The surface we're looking at belongs to SpoVG, a putative septation protein from Bacillota. It takes in several strands and a helical stretch, where acidic and basic side chains mingle with hydrophobic ones. Our binder was an antibody Fv.

Here is the target: MKITDVRIRKIASEGKMKAIVSVTFENQFVVHDIKVIDGQNGLFIAMPSRKTPDGEFKDIAHPINSETRERLQQAILGEYEKVMQDSVDESMDFEEPLSPQELETSPVGSPVF

And the starting design: VH: QVQLVQSGAEVKKPGASVKVSCKASGYISPNTDINWVRQAPGQGLEWMGWIRFGLGITNYAQKVQGRVTMTADTSTSTAYMDLRSLRSDDTAVYYCAREDGLILEPTIMVWGQGTTVTVSS VL: DIVMTQTPLSLSVTPGQPASISCKSSQSLENVLGVNYLYWYLQKPGQPPQLLIYKADNRASGVPDRFSGSGSGTDFTLKISRVEAEDVGIYYCMQMFGTHETFGQGTKVEIK

Every structure and every change in binding was predicted by computer, with nothing measured at the bench. Numbering runs sequentially along each chain. I'll label antibody residues VH or VL, so unlabelled ones are the target's.

## Design 1: VL 33

We begin with valine in place of VL Leu33, in CDR-L1. The starting antibody had no reliable placement, so the leucine's contacts were unknown. This design ranked better and became the running best. The valine rested against Asp5, perhaps fitting more easily because it is shorter.

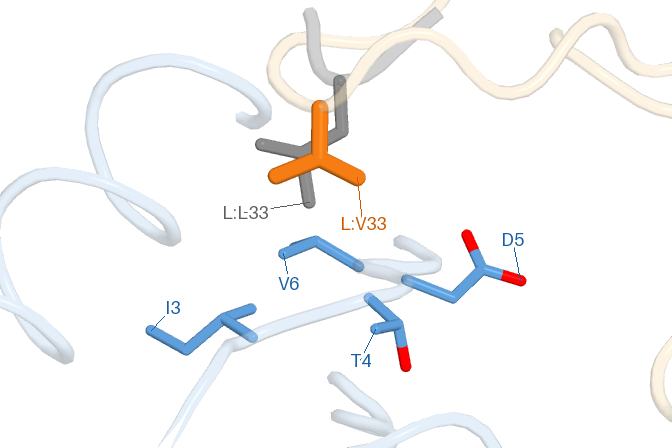
Valine (orange) in place of VL Leu33 (gray), with target residues Ile3 to Val6 in blue. Dashes in these pictures mark polar contacts in a single prediction; the discussion ignores those that don't recur across predictions.

## Design 2: VH 106

Next came tryptophan in place of VH Pro106, a CDR-H3 residue that lay against Arg7. The replacement was predicted to stabilize the complex and was kept. Tryptophan covered Arg7, Arg9, Ser22 and His32, and VL Phe97 gained a backbone hydrogen bond to Arg7, though VH Glu105 lost its bond to His32. A broad ring probably suited the flat faces of arginine and histidine.

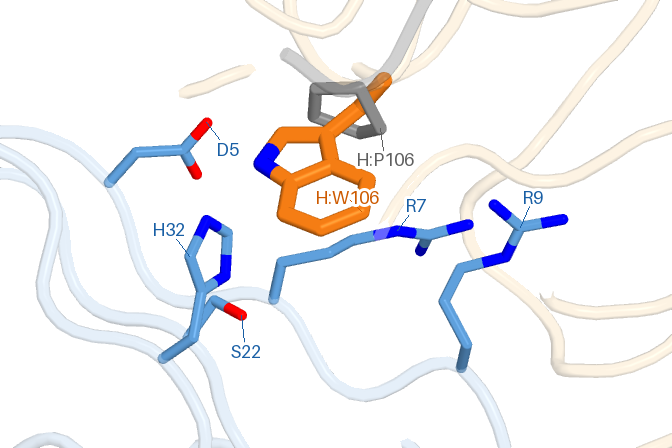
Tryptophan in place of VH Pro106, with Arg7, Arg9, Ser22 and His32.

## Design 3: VH 35 and VL 97

This design paired lysine in place of VH Asn35, which grazed Arg9 from CDR-H1, with glutamate in place of VL Phe97, which touched Lys82 from CDR-L3 and shared a backbone hydrogen bond with Arg7. It ranked far worse. No dependable pose remained. Either new charge might have met repulsion, but we can't separate them.

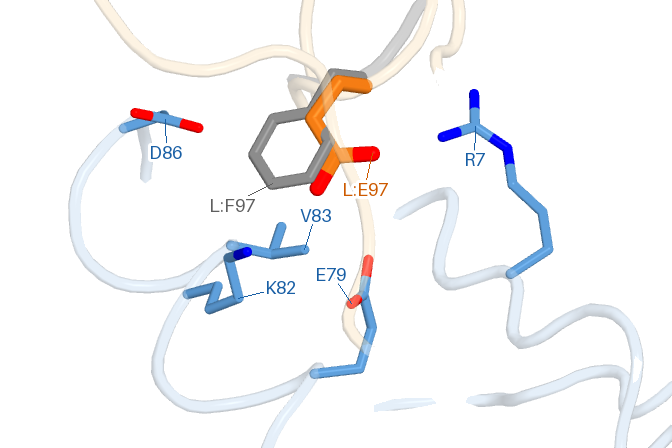
Glutamate in place of VL Phe97, overlaid on the earlier pose, with Arg7, Glu79, Lys82 and Asp86.

## Design 4: VL 98

What about arginine in place of VL Gly98, which only brushed Arg7 and Asp86 from CDR-L3? It ranked worse. Arginine formed salt bridges with Glu79 and Asp86, touched Val83 and made a backbone hydrogen bond to Arg9. But VL Phe97 lost Lys82 and VL Thr99 traded Lys10 for Glu90, suggesting that the bulk displaced its neighbours.

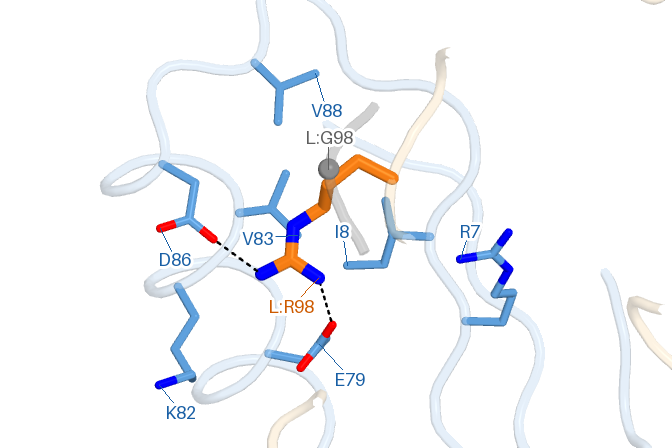
Arginine in place of VL Gly98, with Glu79, Val83 and Asp86.

## Design 5: VH 99

In CDR-H3, tyrosine went in place of VH Glu99, a salt-bridge partner of Arg9. This was predicted to destabilize the complex. Tyrosine found no lasting contact, so the lost charge pairing was the likely cost.

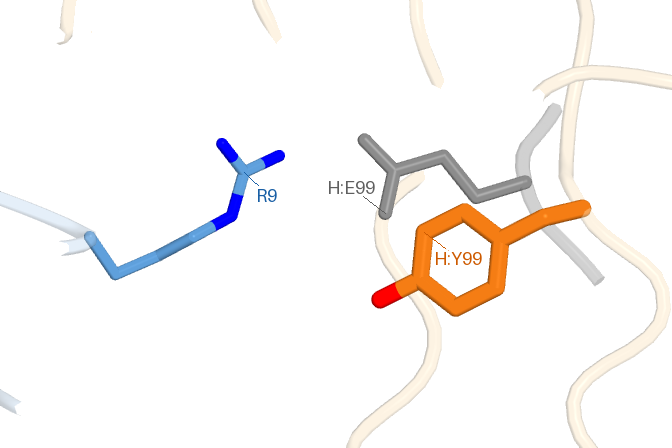
Tyrosine in place of VH Glu99, with Arg9.

## Design 6: VL 55 and VL 96

Here tyrosine went in place of both VL Lys55, salt-bridged to Asp5 from CDR-L2, and VL Met96, whose backbone hydrogen-bonded to Arg7 from CDR-L3. The pair ranked far worse, and the antibody could no longer be placed reliably. A missing charge or crowding by either ring could have been responsible.

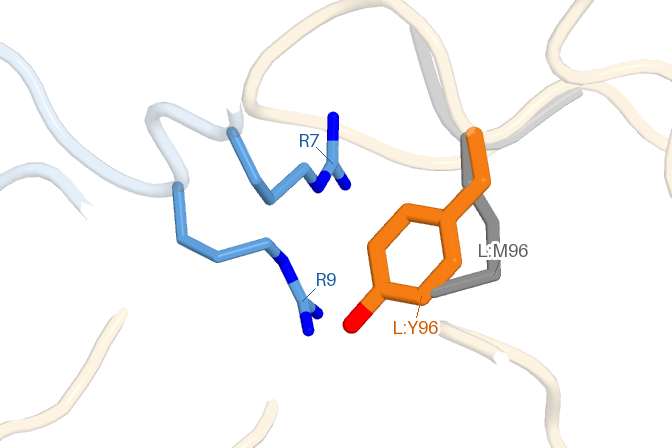
Tyrosine in place of VL Met96, overlaid on the earlier pose, with Arg7 and Arg9.

## Design 7: VL 33

Leucine then returned in place of VL Val33, which by now touched Thr4 and Asp5. The reversal ranked worse. Leucine kept both contacts and added Ile3, so contacts alone didn't explain it, but both comparisons favored the compact valine.

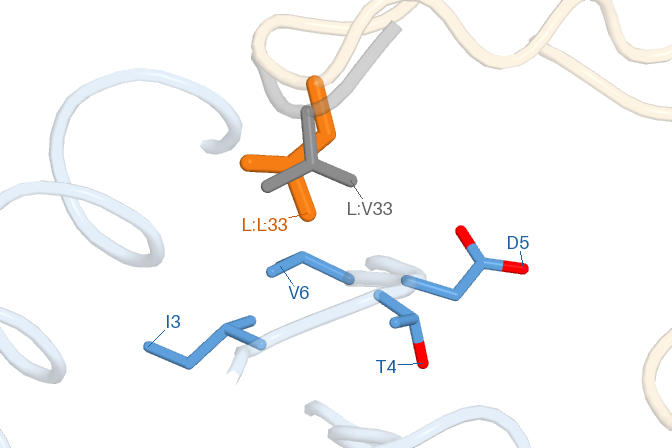
Leucine in place of VL Val33, with Ile3, Thr4 and Asp5.

## Design 8: VH 59

Over in CDR-H2, arginine went in place of VH Asn59, which skimmed Arg9 and Asp89. The prediction was a destabilized complex. Arginine leaned on Glu90 without forming a salt bridge, perhaps too little return for confining a long, charged side chain.

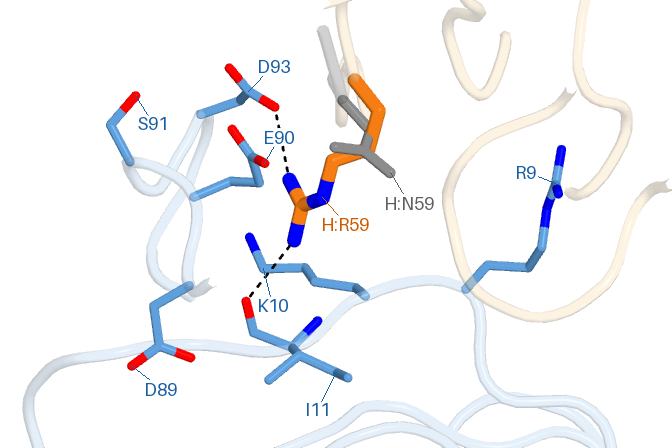
Arginine in place of VH Asn59, with Arg9, Lys10, Asp89 and Glu90.

## Design 9: VL 32

Now consider glutamine in place of VL Val32. This CDR-L1 valine nestled against Ala75, Gly78, Glu79 and Lys82 on the helix, with a backbone hydrogen bond to Glu79. The design ranked far worse. Glutamine kept that bond but lost Ala75 and Lys82. The shallow patch around Gly78 apparently preferred a short hydrophobic side chain.

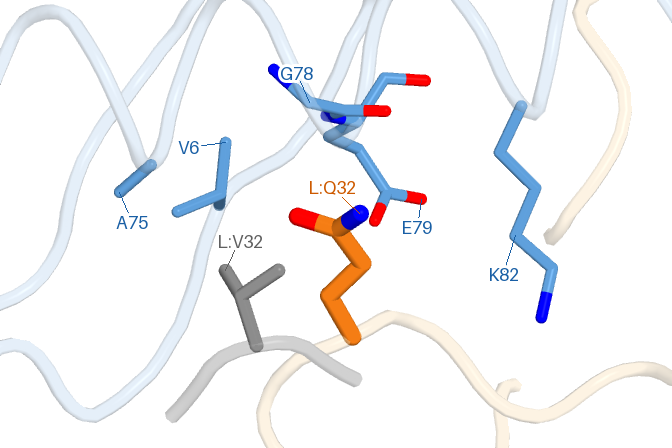
Glutamine in place of VL Val32, with Ala75, Gly78, Glu79 and Lys82.

## Design 10: VL 35 and VL 37

The same loop received histidine in place of VL Val35, which touched Asp5, and aspartate in place of VL Tyr37, which lay against Arg7 and hydrogen-bonded to Asp5 and the Val6 backbone. Together they ranked worse. Histidine bonded to the Thr4 backbone, but aspartate sat near Asp5 and Glu79, and VL Asn31 lost its bond to Val6. Repulsion was plausible, though neither replacement was tried alone.

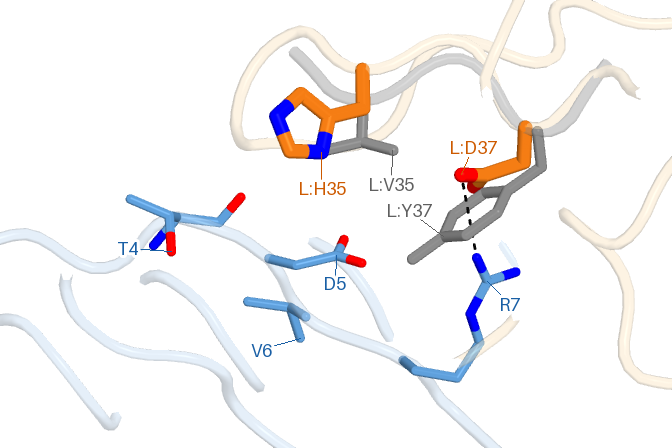
Histidine in place of VL Val35 and aspartate in place of VL Tyr37, with Thr4 to Arg7.

## Design 11: VH 99 and VL 31

Tryptophan in place of VH Glu99, the partner of Arg9, came with histidine in place of VL Asn31, a CDR-L1 residue that touched Glu79 and hydrogen-bonded to Asp5 and the Val6 backbone. They were predicted to destabilize the complex greatly, leaving no trustworthy pose. Either larger ring might have broken the polar pairings.

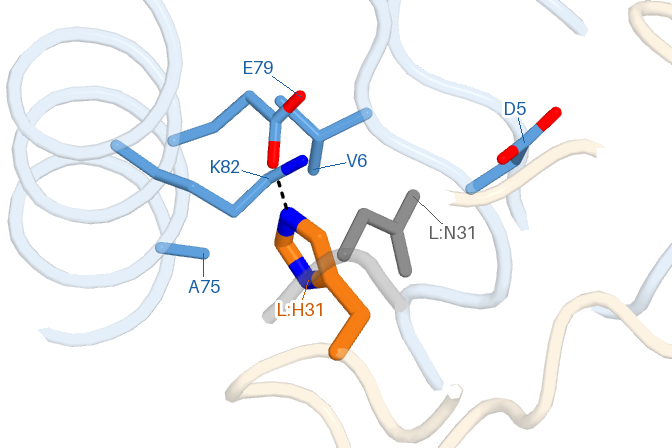
Histidine in place of VL Asn31, with Asp5, Val6 and Glu79.

## Design 12: VL 98

Alanine in place of VL Gly98 added just a methyl group where glycine had grazed Arg7 and Asp86. It ranked worse. Alanine only brushed those residues and Val83, while VL Ile2 gained a backbone hydrogen bond to Asp86. The contacts offered no clear cause, though with the arginine result they suggested a need for glycine's smallness or flexibility.

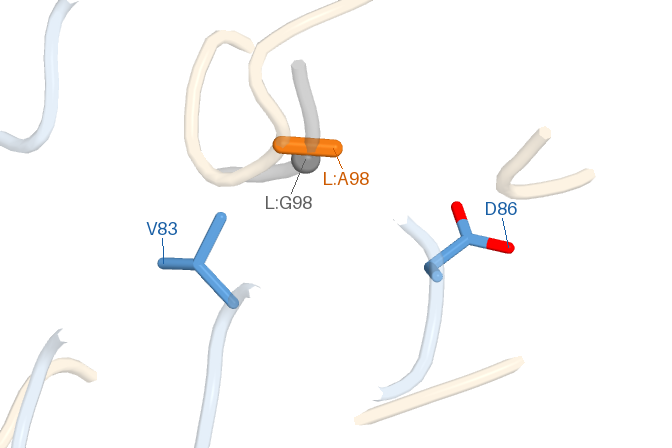
Alanine in place of VL Gly98, with Val83 and Asp86.

## Design 13: VL 97

Next door, leucine went in place of VL Phe97, which touched Lys82 and bonded through its backbone to Arg7. This was predicted to destabilize the complex. The bond survived, but neither leucine nor VL Val32 reached Lys82, and VL Tyr37 lost its bond to Val6. The ring may have helped seat both loops.

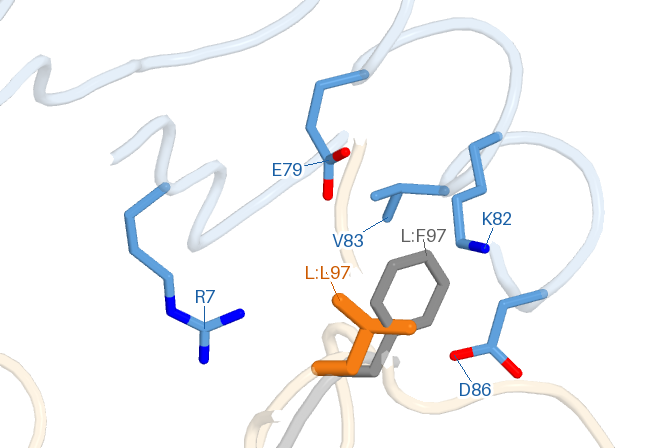
Leucine in place of VL Phe97, with Arg7, Glu79 and Lys82.

## Design 14: VL 97

And histidine in place of VL Phe97, with the same Arg7 and Lys82 contacts at stake? It ranked about level with the running best, which kept phenylalanine. Histidine exchanged those contacts for a hydrogen bond to Glu79. That bond, or the flat ring leucine lacked, may have compensated.

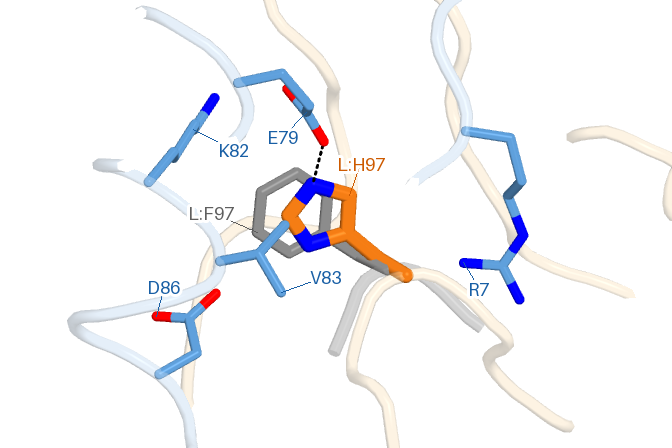
Histidine in place of VL Phe97, with Arg7, Glu79 and Lys82.

## Design 15: VL 27

Back in CDR-L1, phenylalanine went in place of VL Gln27, which rested on Asp86. The result ranked worse. The ring touched Gln85 as well as Asp86, and VL His100 gained a hydrogen bond to Glu90. Those gains didn't explain the outcome, but a hydrophobic ring may have suited this polar patch poorly.

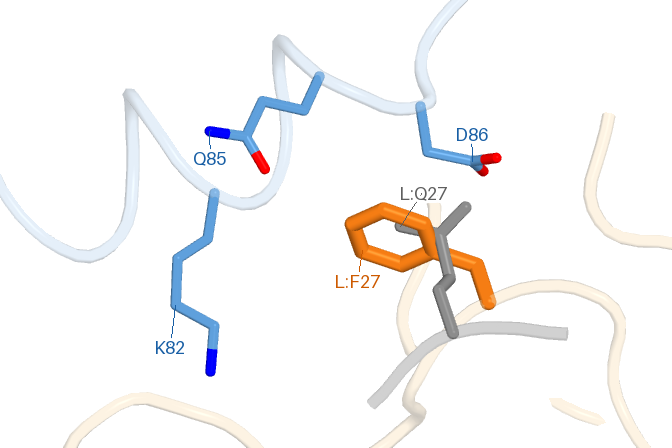
Phenylalanine in place of VL Gln27, with Lys82, Gln85 and Asp86.

## Design 16: VH 52 and VH 55

In CDR-H2, aspartate went in place of both VH Arg52, which sat near Arg9, and VH Leu55, which had no consistent contact. The pair was predicted to stabilize the complex and was kept. VH Asp52 formed salt bridges with Arg9 and Lys10, and VH Asp55 with Lys10. VH Glu99 lost its bridge to Arg9, and VH Trp50 exchanged Arg9 for Met92. Turning repulsion into attraction probably helped, though neither replacement can take the credit alone.

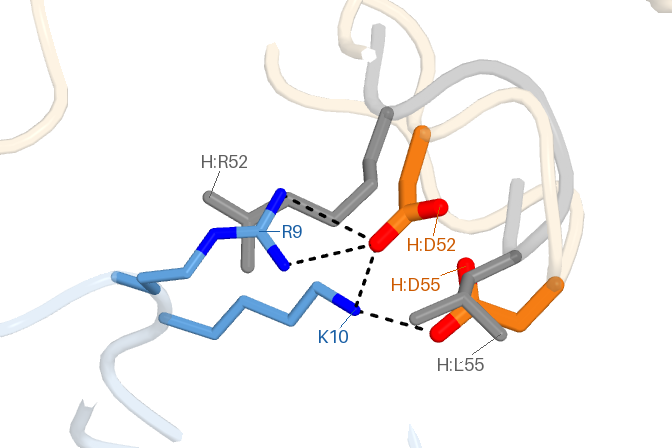
Aspartate in place of both VH Arg52 and VH Leu55, with Arg9 and Lys10.

## What the surface wanted

That design was the best overall and ranked far better than the start. It carried VL Val33, VH Trp106, VH Asp52 and VH Asp55, and its interface was predicted with confidence.

Here is its sequence: VH: QVQLVQSGAEVKKPGASVKVSCKASGYISPNTDINWVRQAPGQGLEWMGWIDFGDGITNYAQKVQGRVTMTADTSTSTAYMDLRSLRSDDTAVYYCAREDGLILEWTIMVWGQGTTVTVSS VL: DIVMTQTPLSLSVTPGQPASISCKSSQSLENVVGVNYLYWYLQKPGQPPQLLIYKADNRASGVPDRFSGSGSGTDFTLKISRVEAEDVGIYYCMQMFGTHETFGQGTKVEIK

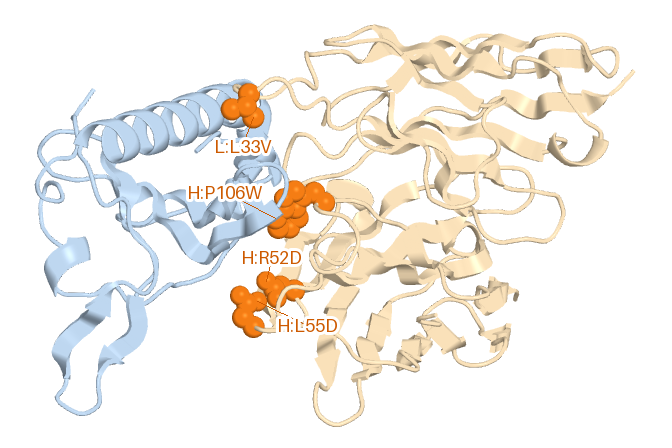
The final complex, with the target pale blue, the binder pale orange and side chains changed from the start as orange spheres.

So what should you take home? Over the basic stretch of strand, the predictions favored a broad aromatic at VH 106 and acids facing Arg9 and Lys10, supplied in the end by VH Asp33, VH Asp52 and VH Asp55. Around Asp5, they favored a compact valine at VL 33. They also favored designs that kept the hydrogen bonds of VL Asn31 and VL Tyr37 and the charge of VL Lys55, although each of those was changed only alongside another residue. Toward the helix, they favored a small hydrophobic side chain at VL 32, a flat ring at VL 97 and glycine at VL 98.

They went against designs that put an acid near Asp5, removed a charge partner without supplying another, or added bulk at VL 27, VL 33, VL 98 or VH 59. Extra contacts often weren't enough: what the predictions favored was size and charge matched to the patch.